# Tuning a nanobody against a Paragonimus EF-hand protein

The target, an EF-hand domain-containing protein from Paragonimus: MDPFLNIYLQLDKDDSGVITMDELDDYVKTHDLDPKMIEQWKILFDRENTGEITLDRFCDVLGLQLAQVRAMRVKKAHAEPPASIDTDLLILYEDIDEQDKTNILDKVRSLVREQAKDDRSKVAAELKRYLDKTYGRCWQVIVTDHSLWANVTCVSKYSLHVRLGTCCYLLWMTSE

The starting nanobody: EVQLVESGGGLVQAGGSLRLSCVASGIDIEDNPMAWYRQPPGNERDWVATIMGDMASYADSVKGRFTVSRDNAKNTLYLQMNSLEPEDTATYYCWDYQNEIWGQGTLVTVSS

Here is the predicted structure of the unmutated complex.
């Protein structure tokens, strides 16, 4: 992505099509950038010293297509999660340490990626094997492509219920 | 008082490379946003690249092939042009955003 456009989009979070020189100043300070950048951006984008940089002026200076930049912003704004695949997660219930949660979710993503076809039975079996080996026995694993409501009795700090992609995962540890 | 002098243009075969120079006098290019433009025969000037500090932006048509840079000690702006195509044939100009001044231009001709 164009480095100037990347900065502009980070500053214009509300998609107003206008950023202020104060917002730019804050950005420069927050990212420990060269303070000369503020005057240089004035020279490029705000020669009339209005205190603002419009998206129209920004695109005109850099030869960008305003309609394409706006279309990019509209598509991003309508994406339910951010445009990243990494935001396909909905946590329905958790009682688990943050690091263990992160590790388990990474393992689920890895197992799903490894299956040549979406074989949910293999994912469940491999996930249970991983959990038992890593955190101790006995884990229970349910994988479903539909909504699931459950009430389970589990060992404290070892339960997780999430929707990840097209599937729900319910994981919990029992004493036996 | 402020002058920009481009050089390094010439005739080159498609797929070849050239490096253009723009020597500035009367200004210090380190603190100035600078640009390269080009004017194909019979057409208007087109933006090619802008450099400001360590940041650079490029037109889509030259991205990945052209690199803008500068040598502050020599007060010189450069345009490295690689993988040249006949469509890159143009007079190339440097531009000083602060003083709004052009150089005289240097002709680049790319033959097939």
């Amino acid at each position: 992505m164009d480095p100037f456009l990347n900065i502009y989009l980070q500053l214009d979070k509300d998609d107003s099509g206008v950023i202020t020189m104060d917002e730019l100043d804050d950005y420069v300070k927050t990212h420990d950038l060269d303070p000369k950048m503020i005057e240089q951006w004035k020279i490029l984008f705000d020669r009339e010293n209005t205190g603002e940089i419009t998206l129209d002026r920004f695109c005109d200076v850099l030869g960008l297509q305003l309609a394409q930049v706006r279309a990019m912003r509209v598509k991003k704004a309508h994406a339910e999660p951010p445009a990243s695949i990494d935001t396909d997660l909905l946590i329905l219930y958790e009682d688990i340490d943050e690091q263990d949660k992160t590790n388990i979710l990474d393992k689920v993503r890895s197992l799903v990626r490894e299956q040549a076809k979406d074989d949910r039975s293999k994912v469940a079996a491999e996930l249970k094997r991983y959990l038992d080996k890593t955190y101790g026995r006995c884990w229970q694993v349910i994988v479903t492509d539909h909504s699931l409501w459950a009430n389970v009795t589990c060992v404290s700090k070892y339960s997780l219920h999430v929707r990840l992609g097209t599937c729900c995962y319910l994981l919990w540890m029992t004493s036996e | 008082e402020v002058q920009l002098v481009e050089s390094g243009g010439g005739l080159v075969q498609a797929g070849g490379s050239l490096r253009l120079s723009c020597v500035a006098s009367g200004i210090d290019i380190e603190d100035n946003p600078m640009a390269w433009y080009r004017q194909p025969p019979g057409n208007e000037r087109d933006w090619v690249a802008t450099i400001m500090g360590d940041m650079a932006s490029y037109a889509d048509s030259v991205k990945g092939r052209f690199t803008v840079s500068r040598d502050n000690a020599k007060n010189t702006l450069y345009l490295q042009m690689n993988s040249l195509e006949p469509e890159d044939t143009a007079t190339y100009y440097c531009w000083d955003y602060q003083n709004e001044i052009w150089g005289q231009g240097t002709l680049v001709t790319v033959s097939s």

The site is mostly helical. The nanobody's CDR2 loop covers a hydrophobic patch around target Phe4, Trp41 and Leu44, while CDR1 and CDR3 form salt bridges with target Lys36 and Arg47, respectively.

Residues belong to the nanobody unless marked as the target's, and numbering is sequential along each chain. Each design is compared with its parent, the best design so far. All structures and binding effects here are computed, not measured.

## 1. Pro33 to Gly, Tyr97 to Val

Pro33 in CDR1 rests against target Gln40, Ile43 and Leu44. Tyr97 in CDR3 touches target Leu44 and has a backbone hydrogen bond with target Arg47. Computed binding goes down.

Val97 keeps both contacts, but Gly33 only grazes the helix and Asp31 loses its salt bridge. Removing proline's ring may loosen CDR1.

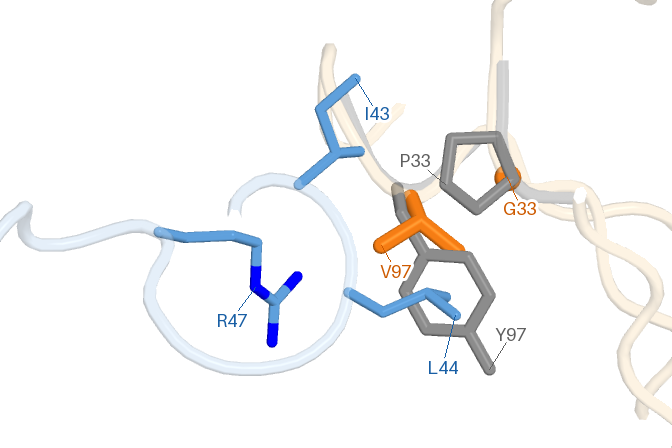
Pro33 to Gly and Tyr97 to Val (old side chains gray, new orange) beside target Ile43, Leu44 and Arg47 (blue). Here and below, any dashes link polar atoms that lie close in one sampled model; only those that persist from model to model count as bonds in the text.

## 2. Glu30 to Asp, Gly53 to Asp, Ser57 to Ala

Glu30 in CDR1 and Gly53 in CDR2 skim target Gln40. Ser57 in CDR2 hydrogen-bonds to target Asp2 and touches target Phe4. The predicted effect is strongly negative.

No reliable complex emerges. Alanine lacks serine's hydrogen-bonding hydroxyl, which may matter, though either aspartate could contribute.

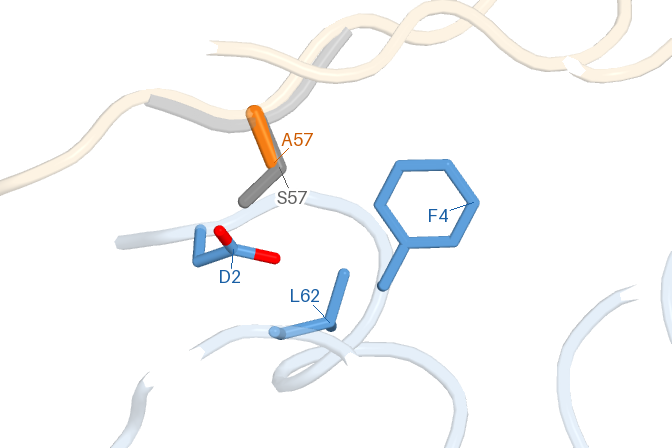
Ser57 to Ala, overlaid on the parent's pose, with target Asp2, Phe4 and Leu62.

## 3. Met52 to Ile, Tyr97 to Val

Met52 in CDR2 nestles among target Phe4, Gln40, Trp41 and Leu44, the last shared with Tyr97. This pair is predicted to be very harmful.

The nanobody cannot be placed with confidence. Isoleucine branches close to the backbone and may fit poorly where flexible methionine sat.

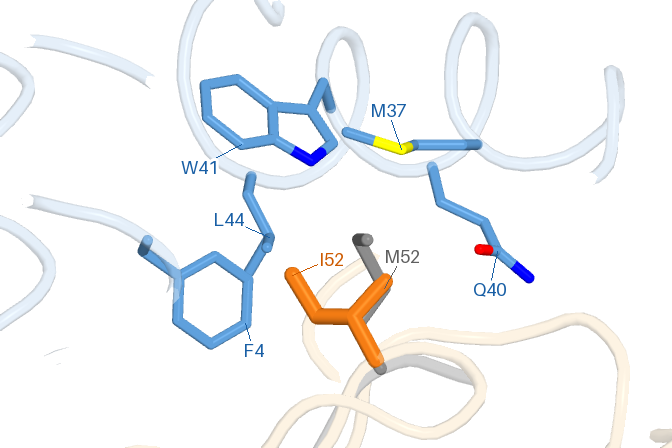
Met52 to Ile, overlaid on the parent's pose, among target Phe4, Gln40, Trp41 and Leu44.

## 4. Gly53 to Leu, Ala56 to Val

Both CDR2 residues make only glancing contact, Gly53 with target Gln40 and Ala56 with target Pro3 and Phe4. Computed binding goes up, and this design becomes the parent.

Leu53 lies against target Asp34, Lys36, Met37 and Gln40, and Met52 also reaches target Met37. Val56 remains peripheral, so leucine's added packing is the likelier explanation, although neither mutation is tested alone.

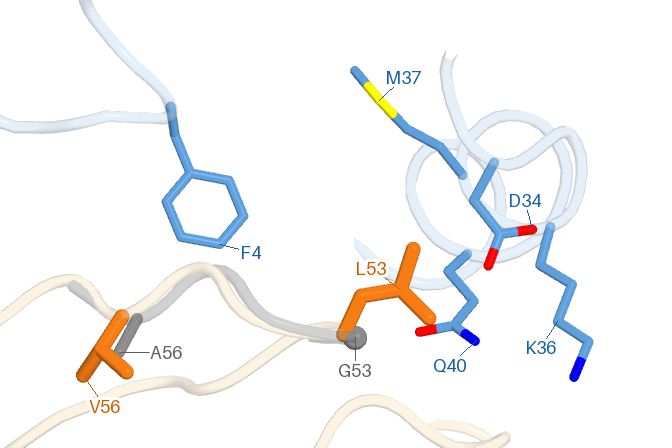
Gly53 to Leu and Ala56 to Val with target Phe4, Asp34, Lys36, Met37 and Gln40.

## 5. Val56 to Phe, Tyr97 to Gln

Val56 brushes target Pro3 and Phe4, while Tyr97 meets target Leu44 and Arg47. The predicted effect is negative.

Phe56 gains nothing from its size. Gln97 retains tyrosine's contacts and adds target Ile43, so the contacts leave the decline unexplained.

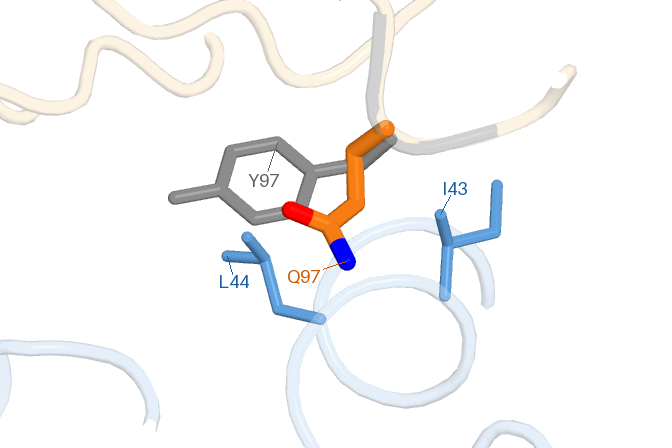
Tyr97 to Gln beside target Ile43 and Leu44.

## 6. Asp31 to Glu, Ser57 to Asn

Asp31 in CDR1 forms a salt bridge with target Lys36, and Ser57 hydrogen-bonds to target Asp2. Lengthening both is predicted to be harmful.

Glu31 preserves the bridge. Asn57 touches target Asp2 and Phe4 without the hydrogen bond, a plausible source of the loss.

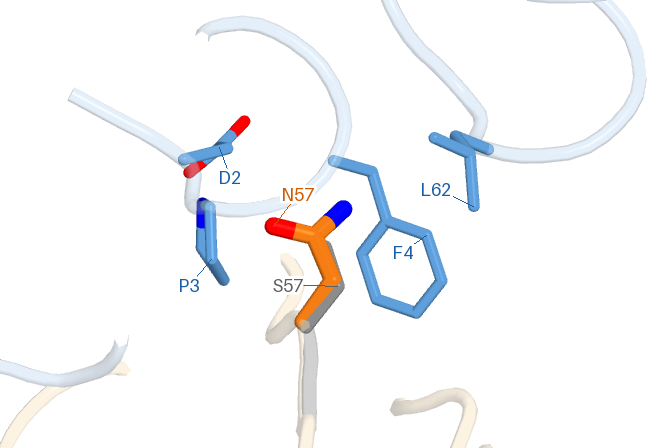
Ser57 to Asn near target Asp2, Pro3, Phe4 and Leu62.

## 7. Trp95 to Glu, Tyr97 to Arg

In CDR3, Trp95 has no lasting contact with the target, while Tyr97 leans on target Leu44. Computed binding goes down.

Arg97 keeps tyrosine's contacts, and Thr50 gains one with target Leu44. The cause may lie elsewhere, perhaps in support that Trp95 gives the loop.

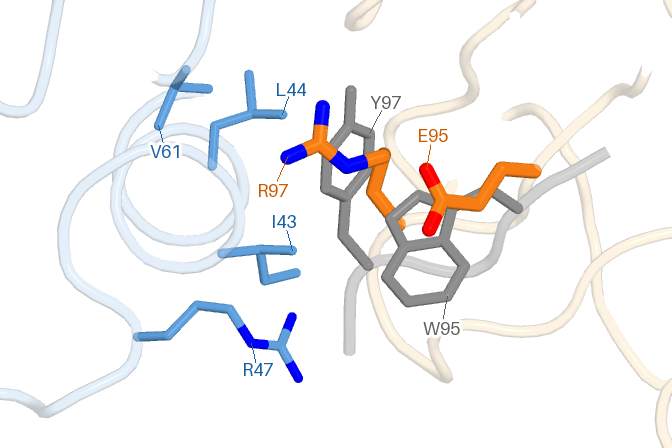
Trp95 to Glu and Tyr97 to Arg with target Ile43, Leu44, Arg47 and Val61.

## 8. Pro33 to Lys, Tyr97 to Leu, Glu100 to Tyr

Pro33 and Tyr97 share target Leu44, and Glu100 in CDR3 forms a salt bridge with target Arg47. Together the mutations are predicted to be very harmful.

No dependable pose results. Lysine may crowd the helix, and Tyr100 lacks the charge needed for the bridge.

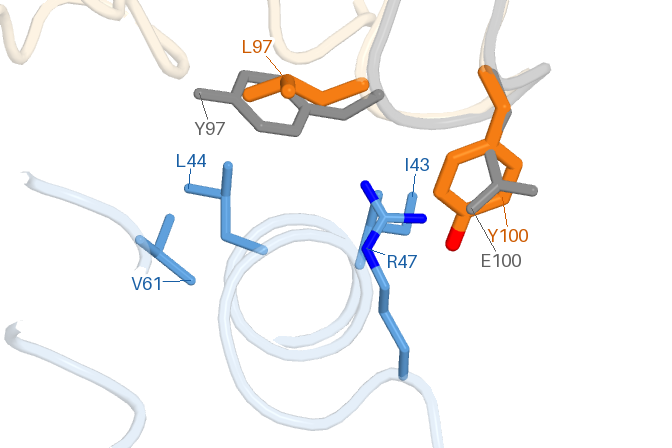
Tyr97 to Leu and Glu100 to Tyr, overlaid on the parent's pose, near target Leu44 and Arg47.

## 9. Ser57 to Ile, Tyr97 to His

Ser57 bonds to target Asp2 beside target Phe4, and Tyr97 contacts target Leu44 and Arg47. Here the predicted effect is negative.

His97 preserves its predecessor's contacts, Ile57 adds target Leu62 and Leu64, and Lys63 gains a salt bridge with target Asp2. These additions may not make up for serine's lost hydrogen bond.

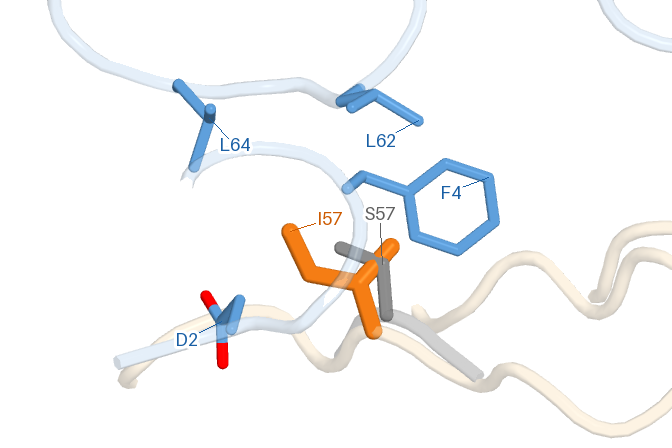
Ser57 to Ile among target Asp2, Phe4, Leu62 and Leu64.

## 10. Pro33 to Tyr, Ser57 to Gly, Tyr97 to Leu

Pro33 and Tyr97 sit against target Leu44, while Ser57 engages target Asp2. Computed binding goes down sharply.

The pose is too uncertain to read. Tyrosine may be too bulky at position 33, and glycine removes the hydroxyl at 57.

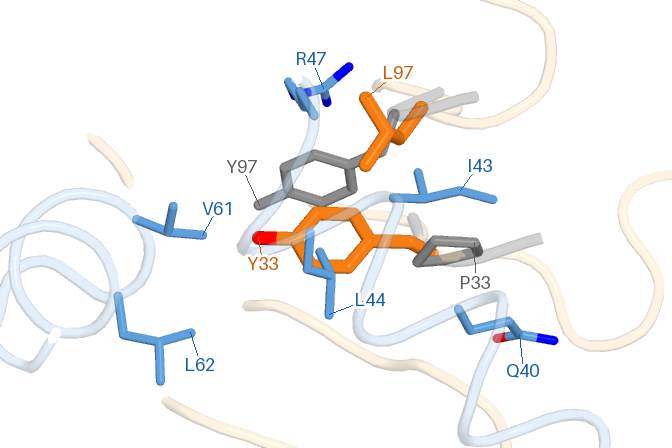
Pro33 to Tyr and Tyr97 to Leu, overlaid on the parent's pose, with target Gln40, Ile43, Leu44 and Arg47.

## 11. Pro33 to Ala, Met52 to Leu, Asp54 to Trp

Pro33 touches target Gln40, Ile43 and Leu44, Met52 occupies the hydrophobic patch, and Asp54 in CDR2 has no stable partner on the target. The combination is predicted to be helpful and becomes the parent.

Trp54 reaches target Leu33, Met37 and Leu92, hydrogen-bonding to the last one's backbone. Ala33 makes a backbone hydrogen bond with target Gln40. Leu52 retains only target Phe4 and Gln40, but Met55 picks up target Met37 and Trp41. Tryptophan's broad ring and donor NH plausibly drive the gain, though no design isolates it.

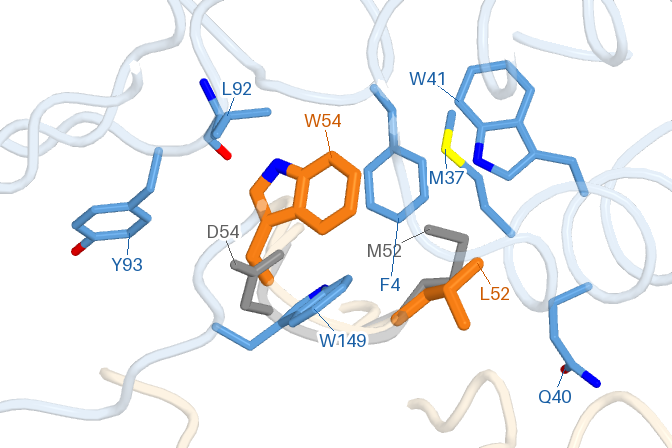
Met52 to Leu and Asp54 to Trp with target Phe4, Met37, Gln40 and Leu92.

## 12. Ala33 to Pro, Leu53 to Gly

Ala33 meets target Gln40 and Leu44, and Leu53 covers target Asp34 and Met37. Restoring the starting residues has a strongly negative predicted effect.

The nanobody shifts, Gly53 loses hold of the target, and Pro33 lacks alanine's hydrogen bond. Trp54 apparently needs support from one or both replaced residues.

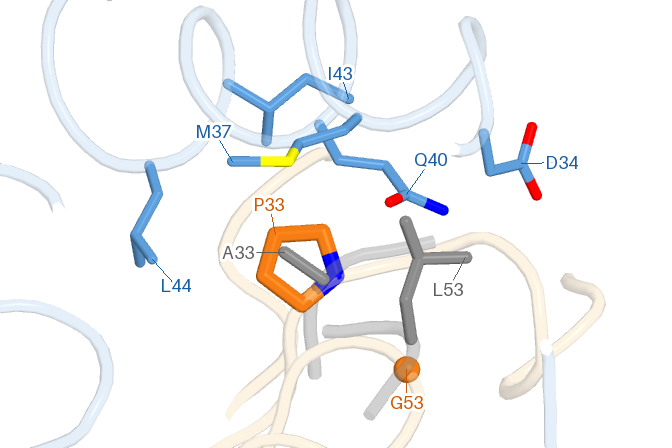
Ala33 to Pro and Leu53 to Gly with target Asp34, Met37, Gln40 and Leu44.

## 13. Asp31 to Glu, Tyr97 to Ser

In this parent, Asp31 touches target Lys36 without a salt bridge, and Tyr97 still covers target Leu44. The mutations are predicted to be harmful.

Glu31 regains the bridge, but Ser97 keeps only the backbone bond, and Thr50 leaves target Leu62. Lost packing probably outweighs the charge pair.

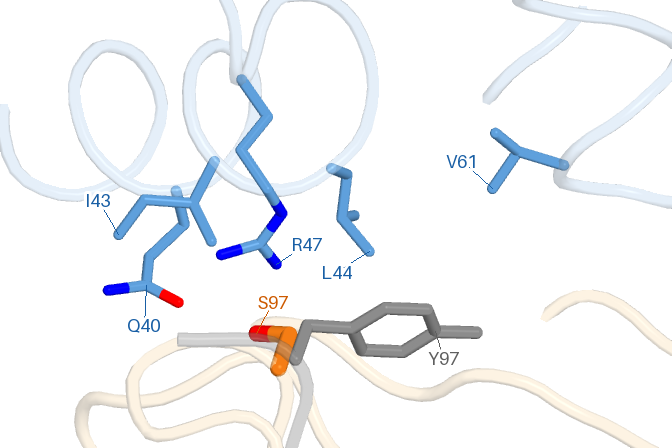
Tyr97 to Ser near target Ile43, Leu44 and Arg47.

## 14. Asp31 to Val, Leu53 to Met, Ser57 to Glu

Asp31 contacts target Lys36, Leu53 meets target Asp34 and Met37, and Ser57 bonds to target Asp2. Computed binding goes down steeply.

No trustworthy pose is found. Repulsion between Glu57 and target Asp2 is one possible cause.

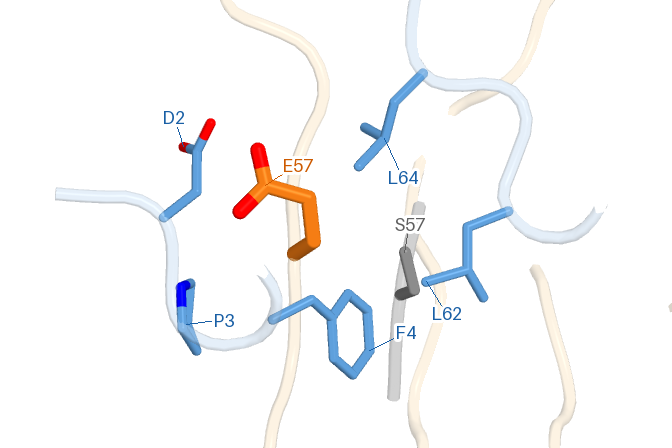
Ser57 to Glu with target Asp2, Phe4, Leu62 and Leu64.

## 15. Tyr97 to Phe, Glu100 to Asp

Tyr97 rests on target Leu44, and Glu100 pairs with target Arg47. Trimming both is predicted to be very harmful.

Phe97 keeps tyrosine's contacts, whereas Asp100 no longer engages the target. Aspartate is probably too short for the salt bridge, though tyrosine's hydroxyl could matter too.

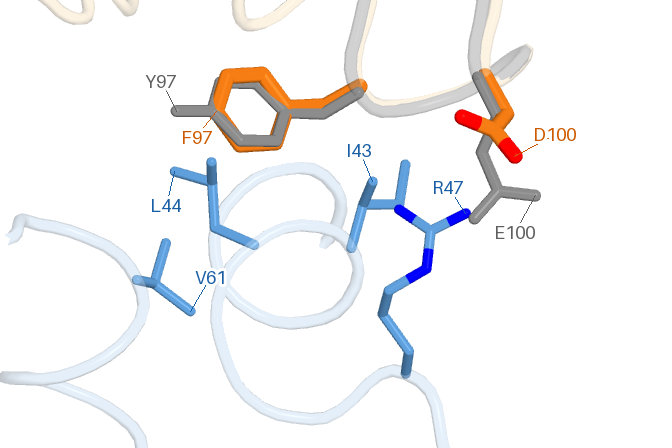
Tyr97 to Phe and Glu100 to Asp beside target Ile43, Leu44, Arg47 and Val61.

## 16. Leu52 to Ile, Ser57 to Val

Leu52 touches target Phe4 and Gln40, and Ser57 hydrogen-bonds to target Asp2. The predicted effect is strongly negative.

The complex cannot be modelled reliably. As in design 3, isoleucine's branching may fit badly, and valine offers no side-chain hydrogen bond.

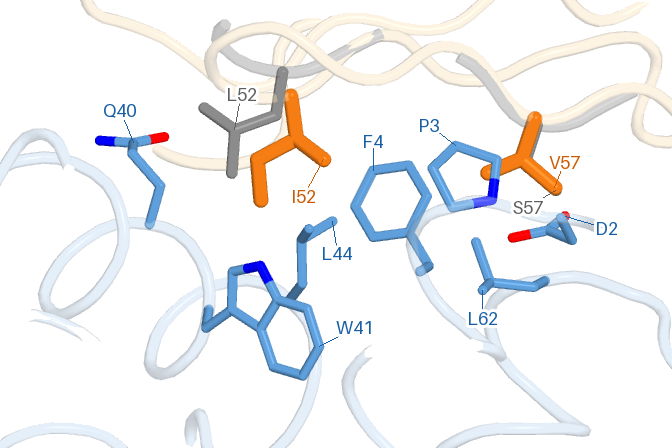
Leu52 to Ile and Ser57 to Val, overlaid on the parent's pose, with target Asp2, Phe4 and Gln40.

## What this target wants

The best overall is design 11: EVQLVESGGGLVQAGGSLRLSCVASGIDIEDNAMAWYRQPPGNERDWVATILLWMVSYADSVKGRFTVSRDNAKNTLYLQMNSLEPEDTATYYCWDYQNEIWGQGTLVTVSS

It carries Pro33 to Ala, Met52 to Leu, Gly53 to Leu, Asp54 to Trp and Ala56 to Val. Its predicted binding is far better than the starting nanobody's, with moderate confidence in the interface.

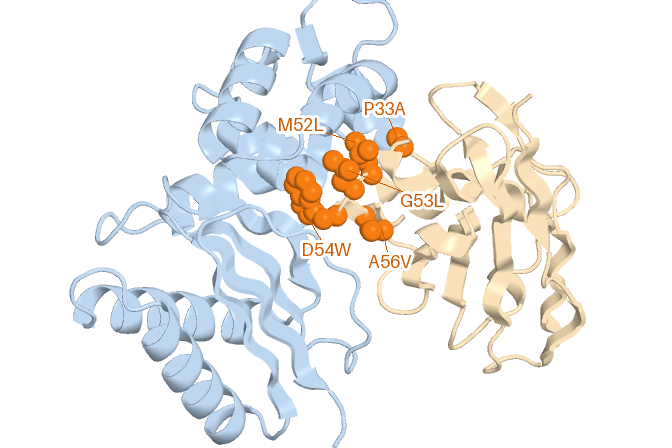
The final complex, with the target pale blue, the nanobody pale orange and the mutated side chains as orange spheres.

The predictions favor a hydrophobic CDR2, with Leu52 and Met55 on target Phe4, Leu53 on target Met37, and Trp54 extending to target Leu92. Framework Trp47 covers target Leu62. Around this core, they favor a small alanine at 33, serine at 57 to bond with target Asp2, tyrosine at 97 over target Leu44, and glutamate at 100 to reach target Arg47.

They disfavor designs with large residues at 33, isoleucine at 52, glycine at 53 or a shorter acid at 100. Every design replacing Ser57 or Tyr97 also fares worse, even when it adds contacts. Because mutations always come in groups, these preferences for individual positions remain inferences.